# Mutating an antibody against ribosomal protein uL23

Our target was uL23, a large ribosomal subunit protein from the unclassified Microgenomates group. Its site combined a helical face with neighbouring loops and strands, and the binder was an antibody Fv.

Target: MLLKPLITEKTMKEAARSCYTFMVQREADKRSIAKTVKELYSVTVISVSTVTIPQKGRRFGRRAKLVSGSPTKKAIVKLAPGQTLSLFESGNQKDQVGGKQ

Starting antibody: VH: EVQLQQSGPELVKPGASVKVSCKASGYTFTSYAIYWVKQSHGKSLEWIGYILTLFDVASYNQKFKGKATLTVDKSSSTAFMHLNSLTSEDSAVYYCARGLEGHPNLMGYWGQGTSVTVSS VL: DIVLTQSPASLAVSLGQRATISCKASQSVTYGDDKLLNWYQQKPGQPPKLLIYAASNLASAIPARFSGSGSGTDFTLNIHPVQEEDAATYYCQQYMSRPLTFGGGTKLEIK

Modelled complex:
């Protein structure tokens, strides 16, 4: 499953309240998202909400389509309120939980 | 190695302010939150809050809202805690801490502590 | 706030014997299989040192004579066999909910 943190000023303010936003593949369901986040970050997932982002490719008929790849789905993952994630630098996912070095 | 080096002891008068520093080394500063913890003499530990260092976003224990302000200076890899309007109840040792690799919610790295004494 | 109540407040244990420290939470700190409770050791003049995380997992470089157990609201730290260097104050800490809270501490002395 592809799971990429969405890091913006707005999402980081929500992260301070233990709510984290990820871009995921459209096919990803809430249960698999929760399992993946728990395994990658060693955290407790209380709930997952998802929002499918509409594709734009027909807006002008011949204009460029949506960004590459499959996915236009956003997941909002709520952790146990006492928990945080180890966050990465802006636009970069470097500190993987359990990633062995 | 990961190190958190705190500023030295402070002796201050009631009503004053103090700024405690916590200089981090040995890791990428913006990849981990910094936690702040208070320990009054002979008492248990109290969580003050934490700061997400990438965007200067803090979360506070409600008890310390208005008392403590958490900030960072990314260029010097230093976290700060500002305590205002000090009273004798603010006399304590204050710690900064960071989570373990792969277990960010486990405070495994601690500063040496900063003693703040408020006296008339 | 989740209140953590430790008992006893202090205990004295003979060298080589078992020390048992209890931590009771005012609300569950367990979610599914996740037990969001840690134990710390603190010696005078030093910061806390993480001993046990997630109720029962030893932190790095912690001797196997330390063990933790429990779930829900009731948790236990055991030290067996107790050694001289174990004289310290022990704190439980929950990270299920905000604010993060600590127990009142249990002082262990060696007789």
């Amino acid at each position: 499953m592809l799971l990429k943190p969405l890091i913006t000023e707005k999402t980081m303010k929500e992260a301070a309240r233990s709510c984290y936003t990820f871009m995921v593949q459209r096919e990803a369901d809430k249960r698999s998202i929760a399992k993946t986040v728990k395994e990658l970050y060693s955290v407790t997932v209380i709930s997952v909400s998802t929002v499918t982002i509409p594709q734009k490719g027909r807006r002008f008929g011949r204009r460029a389509k949506l960004v590459s790849g499959s996915p236009t789905k956003k997941a909002i993952v709520k952790l146990a309120p006492g928990q945080t994630l180890s966050l990465f630098e802006s636009g970069n996912q470097k500190d993987q939980v359990g990633g062995k070095q | 190695e990961v190190q958190l080096q705190q500023s030295g002891p402070e002796l201050v008068k009631p009503g004053a302010s103090v700024k405690v520093s916590c200089k981090a080394s040995g890791y990428t500063f913006t990849s981990y939150a910094i936690y702040w913890v208070k320990q009054s003499h002979g008492k248990s530990l109290e969580w003050i809050g934490y700061i997400l260092t990438l965007f200067d976003v803090a979360s506070y224990n409600q008890k310390f809202k208005g008392k403590a302000t958490l900030t960072v200076d990314k260029s010097s890899s230093t976290a700060f805690m500002h305590l205002n309007s000090l009273t004798s109840e603010d006399s304590a040792v204050y710690y900064c801490a960071r989570g373990l690799e792969g277990h960010p919610n486990l405070m495994g790295y601690w500063g040496q502590g900063t003693s703040v004494t408020v006296s008339s | 706030d989740i209140v953590l109540t430790q008992s006893p407040a202090s205990l004295a244990v003979s060298l080589g014997q078992r020390a048992t420290i209890s931590c009771k939470a005012s609300q569950s700190v367990t979610y599914g299989d996740d037990k969001l409770l840690n134990w710390y050791q603190q010696k005078p003049g030093q910061p806390p040192k993480l001993l046990i995380y997630a109720a029962s997992n030893l932190a790095s470089a912690i001797p196997a004579r330390f063990s933790g157990s429990g779930s829900g609201t009731d948790f236990t730290l055991n030290i067996h066999p107790v050694q001289e260097e174990d004289a310290a104050t022990y704190y439980c800490q929950q990270y299920m909910s905000r604010p993060l809270t600590f127990g009142g501490g249990t002082k262990l002395e060696i007789k």

Every structure and binding outcome here was computed rather than measured. H: and L: mark the antibody's heavy and light chains, each numbered sequentially; unprefixed residues are the target's.

At the outset, CDR-H2 lay against Met12, Ala15 and Ala16, CDR-H3 met the loop around Thr84, and the light chain reached Lys38, Thr44 and Pro81. Each design was built on the current lead, which only an improvement could replace.

## H:Thr30→Val/H:Tyr32→Trp

As far as binding went, H:Thr30→Val/H:Tyr32→Trp was predicted to be about neutral. In CDR-H1, tryptophan reached Ser86 and Phe88 where tyrosine had no lasting contact, while valine lost threonine's faint touch on Glu89. The added packing brought no net benefit.

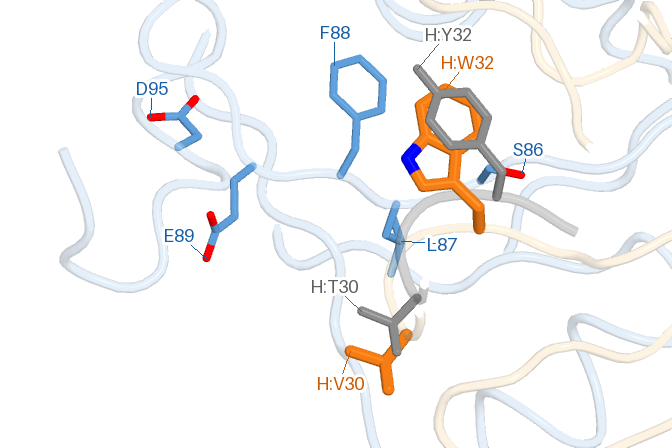
H:Thr30→Val/H:Tyr32→Trp, with old side chains gray, new ones orange, and target residues including Ser86, Phe88 and Glu89 blue. Dashes in these pictures mark polar contacts in a single prediction; a bond that most other predictions lack is treated as absent in the text.

## H:Ser31→Trp/H:Asn105→Leu

Incorporating H:Ser31→Trp/H:Asn105→Leu sharply reduced predicted affinity, and the antibody could not be placed reliably. H:Asn105 had hydrogen-bonded to Thr84, which a leucine side chain cannot do, and the H:Ser31 backbone had bonded to Ser86. Lost polarity or added bulk could have been responsible.

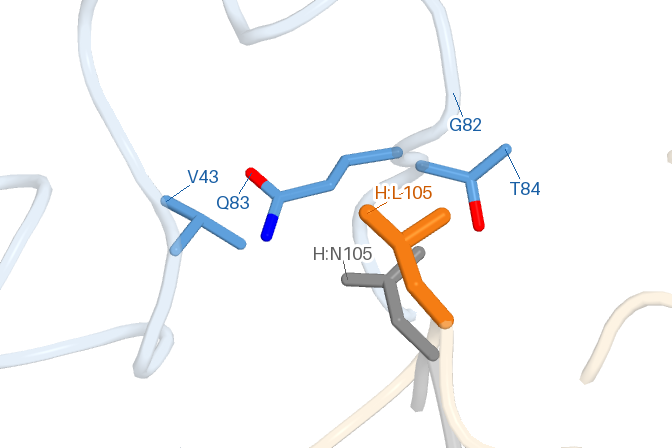
H:Asn105→Leu laid onto the earlier pose, beside Gln83 and Thr84.

## H:Gly99→Lys

Once the binder acquired H:Gly99→Lys, the modelled complex was more stable, making this the current lead. Glycine had made no lasting contact, and the new CDR-H3 lysine only grazed Thr84 and Ser86. But the pose shifted: H:Ala33 settled against Thr84 and H:Tyr35 bonded to the Gly82 backbone, while H:Pro104 and H:Asn105 gave up some contacts. The benefit probably came from this repositioning.

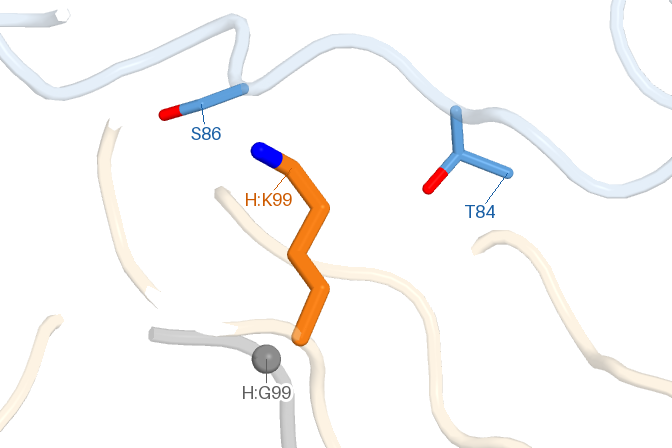
H:Gly99→Lys beside Thr84 and Ser86.

## L:Arg98→Leu

Next came L:Arg98→Leu, and predicted binding worsened greatly. This CDR-L3 arginine had hydrogen-bonded to Ser18 and the Ala16 backbone. Leucine kept only the packing against Pro81, suggesting that the arginine's polar tip mattered.

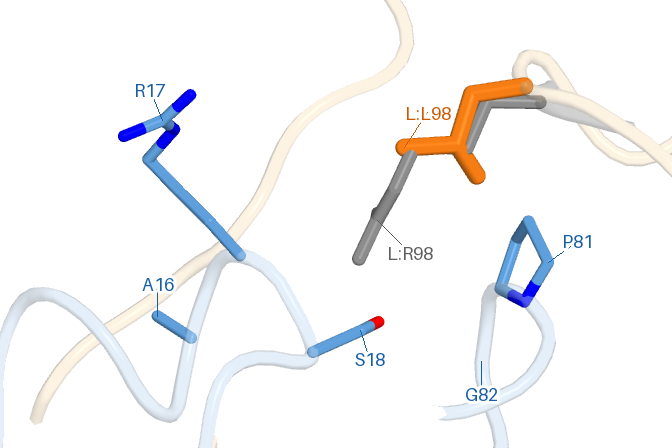
L:Arg98→Leu with Ala16, Ser18 and Pro81.

## H:Ala33→Gly/H:Phe55→Thr

The binder with H:Ala33→Gly/H:Phe55→Thr was expected to bind far less avidly than the current lead. No dependable pose emerged. H:Phe55 had covered Ile7, Thr8, Glu9 and Met12, and H:Ala33 had rested on Thr84, so shrinking both probably removed useful nonpolar surface.

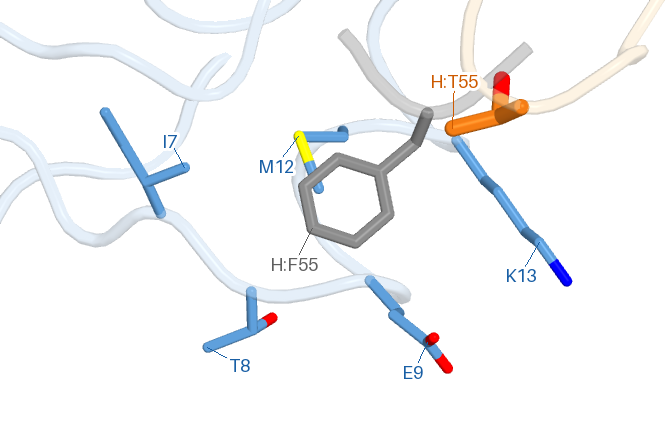
H:Phe55→Thr with Ile7, Thr8, Glu9 and Met12.

## H:Gly102→Leu

Computed affinity after H:Gly102→Leu was greatly reduced, and the pose became uncertain. The glycine had merely brushed Ser42, so its contacts explained little. Perhaps CDR-H3 needed its flexibility or small size.

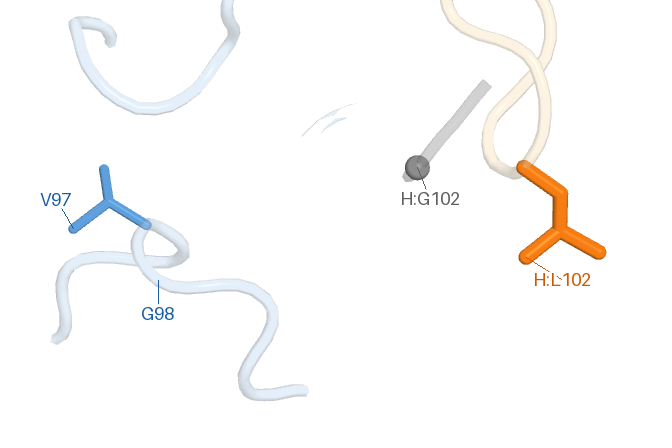
H:Gly102→Leu with the target's Val97 and Gly98.

## H:Asp56→Gly/H:Pro104→Asn

For predicted binding, H:Asp56→Gly/H:Pro104→Asn was beneficial, and both mutations were carried forward. Asparagine kept proline's backbone hydrogen bond to Gln83, packed against Val43 and Gln83, and bonded through its amide to the Thr84 backbone. Neither residue at H:56 held onto the target, although an indirect contribution from glycine remained possible.

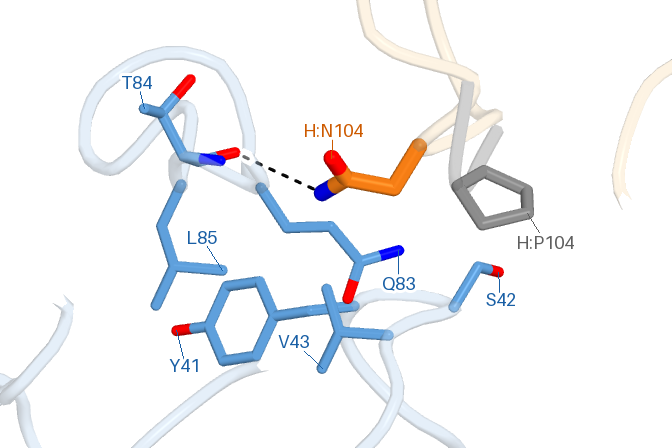
H:Pro104→Asn among Val43, Gln83 and Thr84.

## H:Tyr32→Leu/H:Glu101→Phe

With H:Tyr32→Leu/H:Glu101→Phe, the complex was predicted to be more stable, and this became the current lead. Leucine preserved tyrosine's packing against Ser86. Where glutamate had found no steady partner, phenylalanine lay against Asp95 and bonded to it through its backbone. Removing a negative charge near that aspartate may have helped. Meanwhile, H:Ser31 traded its bond to Ser86 for a backbone pairing with Leu87, which H:Leu54 now also touched.

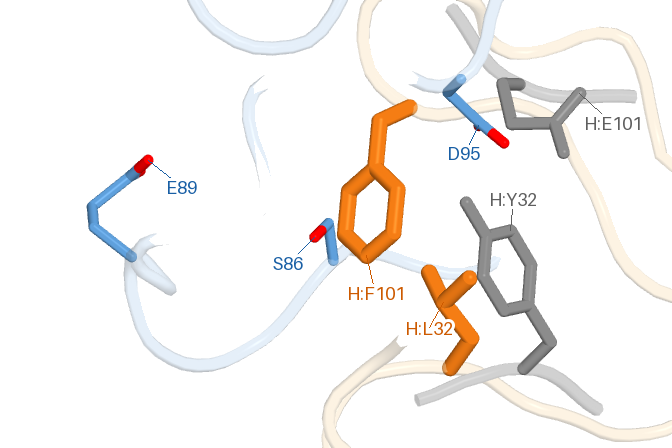
H:Tyr32→Leu/H:Glu101→Phe with Ser86, Glu89 and Asp95.

## H:Tyr35→Asp/H:Leu52→Ile

In the case of H:Tyr35→Asp/H:Leu52→Ile, modelled binding worsened severely. Aspartate lost tyrosine's hydrogen bonds to Gly82 and Thr84, presumably being too short. Isoleucine kept Ala15 and Ala16 but let go of Thr84, and the Leu87 contacts disappeared too.

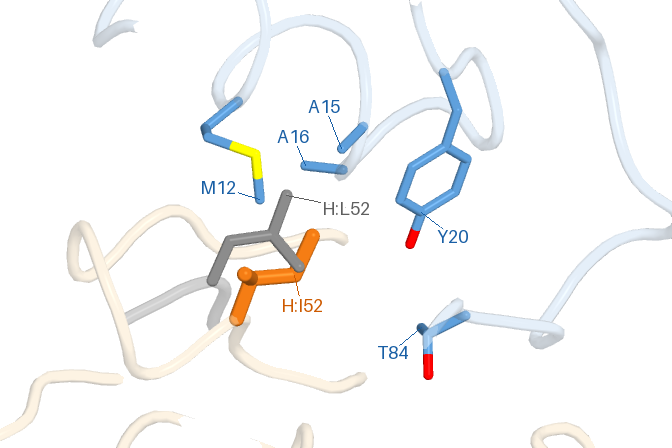
H:Leu52→Ile with Ala15, Ala16 and Thr84.

## H:Asn104→Pro/L:Met96→Leu

The antibody carrying H:Asn104→Pro/L:Met96→Leu was expected to bind less avidly than the current lead. Proline touched Ser42 and bonded to Gln83 through its backbone, but lost asparagine's Val43 packing and Thr84 bond. Both residues at L:96 only skimmed Pro81, making proline the likelier cause.

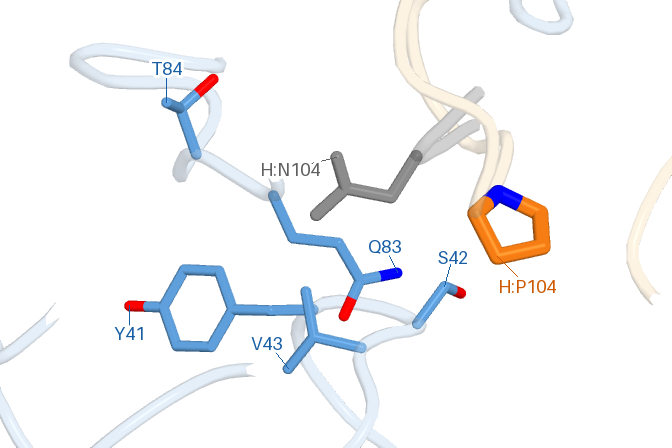
H:Asn104→Pro with Ser42, Val43, Gln83 and Thr84.

## H:Leu54→Lys/H:Arg98→Asn

Predicted affinity after H:Leu54→Lys/H:Arg98→Asn fell steeply. Leucine had nestled against Leu87 and Phe88, a greasy patch ill-suited to a charge, and arginine had formed a salt bridge with Asp95. Neither replacement engaged the target, and the pose moved. Either loss could have mattered.

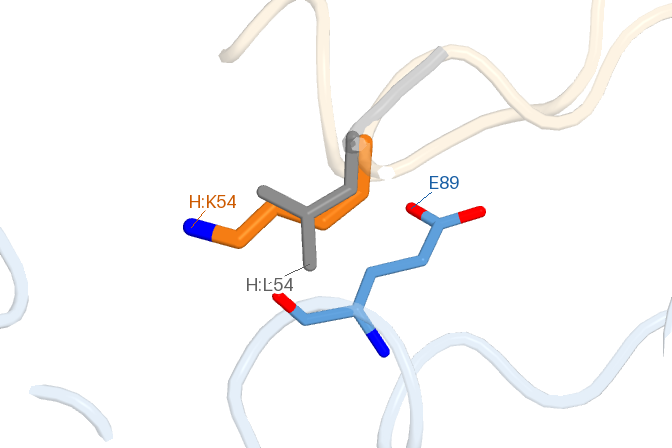
H:Leu54→Lys with Glu89, the old binder laid onto the new pose.

## H:Phe101→Leu/H:Asn104→Gly

In terms of computed binding, H:Phe101→Leu/H:Asn104→Gly was roughly neutral, so the current lead stayed. Leucine still leaned on Asp95, without the backbone bond, while glycine only grazed Ser42 and Gln83. Asparagine's bond to Thr84 therefore seemed dispensable here; proline's earlier drawback may have been its rigidity.

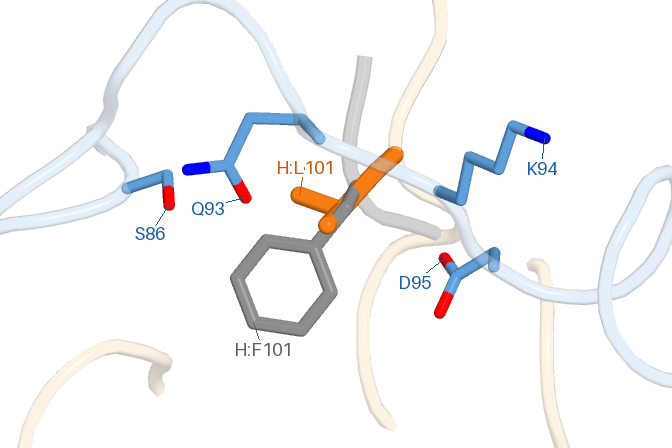
H:Phe101→Leu with Ser86, Lys94 and Asp95.

## H:Phe101→Lys/L:Tyr31→Leu

Introducing H:Phe101→Lys/L:Tyr31→Leu lowered predicted affinity. Lysine kept contact with Asp95 and added a salt bridge to Glu89. In CDR-L1, however, leucine lost tyrosine's Thr44 packing and its hydrogen bond to the Ile46 backbone. Those losses, or rearranged contacts at H:Asn104, may have outweighed the new charge pair.

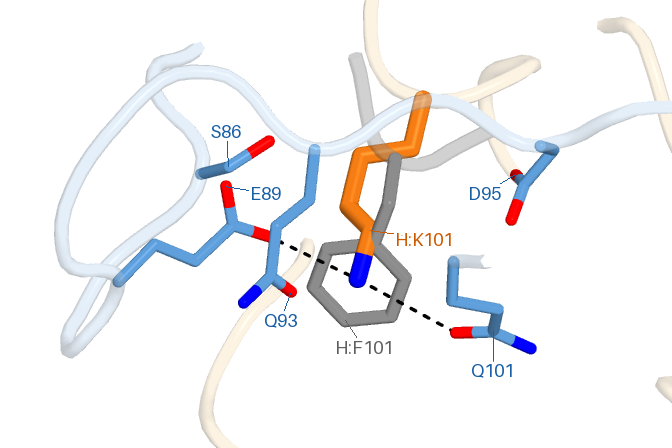
H:Phe101→Lys with Ser86, Glu89 and Asp95.

## H:Tyr27→Ser/H:Ser59→Pro

When the binder took on H:Tyr27→Ser/H:Ser59→Pro, the modelled complex was far less stable. Proline still touched Ala16 but lacked serine's hydroxyl to bond with its backbone. Neither residue at H:27 engaged the target, yet other CDR-H1 contacts vanished, so the tyrosine may have supported that loop.

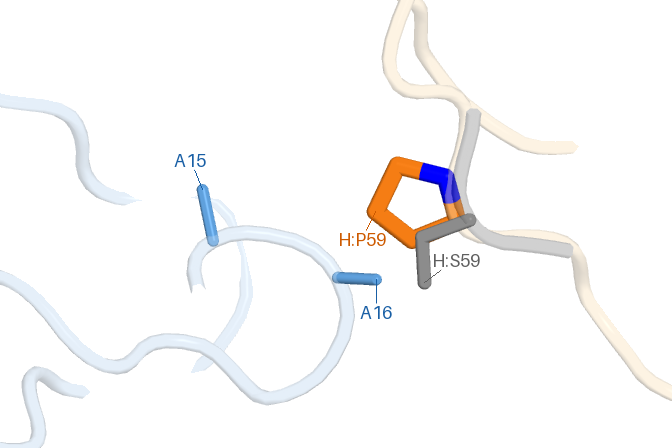
H:Ser59→Pro beside Ala15 and Ala16.

## H:Thr28→Leu/H:Tyr50→Asn

For H:Thr28→Leu/H:Tyr50→Asn, the prediction was much weaker binding. H:Tyr50 had spanned Ala16, Gly82 and Thr84, hydrogen-bonding to the Ala16 backbone, whereas the shorter asparagine scarcely reached the target. Position H:28 had no steady contact before or after, so the missing ring was the likelier explanation.

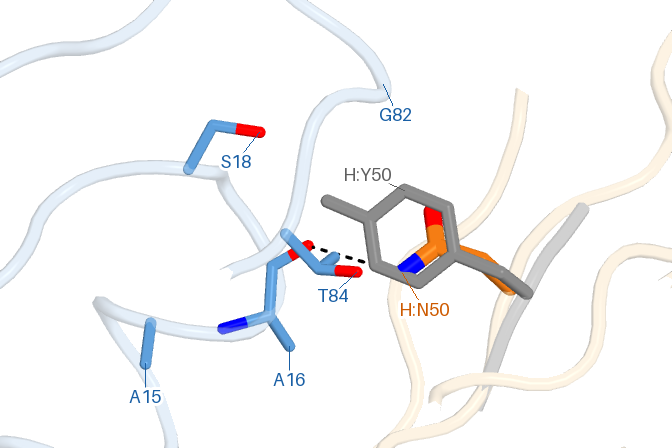
H:Tyr50→Asn with Ala16, Gly82 and Thr84.

## H:Tyr35→Arg/H:Ser59→Phe

Expected affinity after H:Tyr35→Arg/H:Ser59→Phe was much reduced, with no trustworthy pose. Tyrosine had bonded to Gly82 and Thr84, and serine to Ala16. A long charged side chain and a bulky ring may have fitted these spots poorly, though their effects could not be separated.

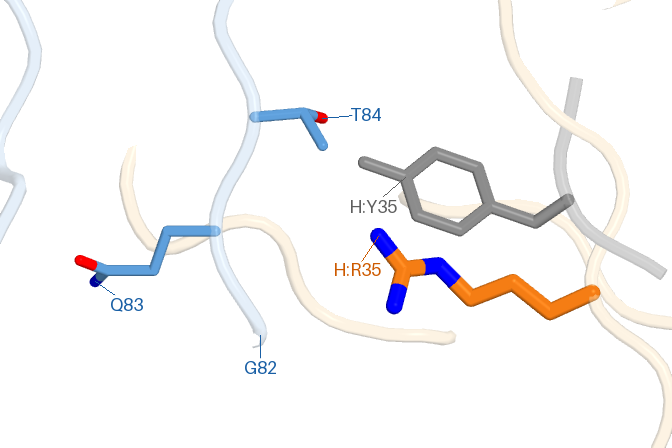
H:Tyr35→Arg with Gly82, Gln83 and Thr84.

## What the target wanted

The best design overall carried H:Tyr32→Leu/H:Asp56→Gly/H:Gly99→Lys/H:Glu101→Phe/H:Pro104→Asn. It was predicted to bind far better than the starting antibody, with a confidently modelled interface.

Final antibody: VH: EVQLQQSGPELVKPGASVKVSCKASGYTFTSLAIYWVKQSHGKSLEWIGYILTLFGVASYNQKFKGKATLTVDKSSSTAFMHLNSLTSEDSAVYYCARKLFGHNNLMGYWGQGTSVTVSS VL: DIVLTQSPASLAVSLGQRATISCKASQSVTYGDDKLLNWYQQKPGQPPKLLIYAASNLASAIPARFSGSGSGTDFTLNIHPVQEEDAATYYCQQYMSRPLTFGGGTKLEIK

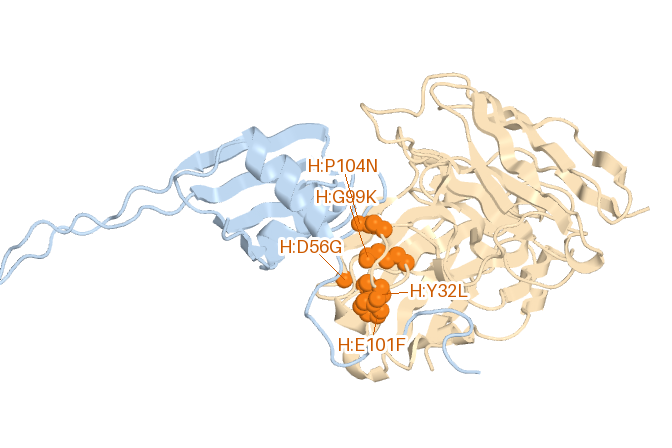
The final complex, with the target pale blue, the binder pale orange and mutated side chains as orange spheres.

So what did the predictions favor? First, side chains that could hydrogen-bond to the target's backbone at Ala16, Ile46 and Gly82: tyrosines at H:35, H:50 and L:31, serine at H:59 and arginine at L:98. Around these, they favored nonpolar cover from H:Ala33, H:Leu52, H:Leu54 and H:Phe55, with H:Arg98 facing Asp95. Most of these preferences were inferred from paired mutations.

Within CDR-H3, they favored lysine over glycine at H:99 and glycine over leucine at H:102. Phenylalanine at H:101 with asparagine at H:104 did about as well as leucine with glycine.

They argued against shortening the contacting aromatics, swapping hydrogen-bonding side chains for greasy ones, placing charge against Leu87 and Phe88, or putting proline at H:59 or H:104. Extra contacts alone did not guarantee better predicted binding.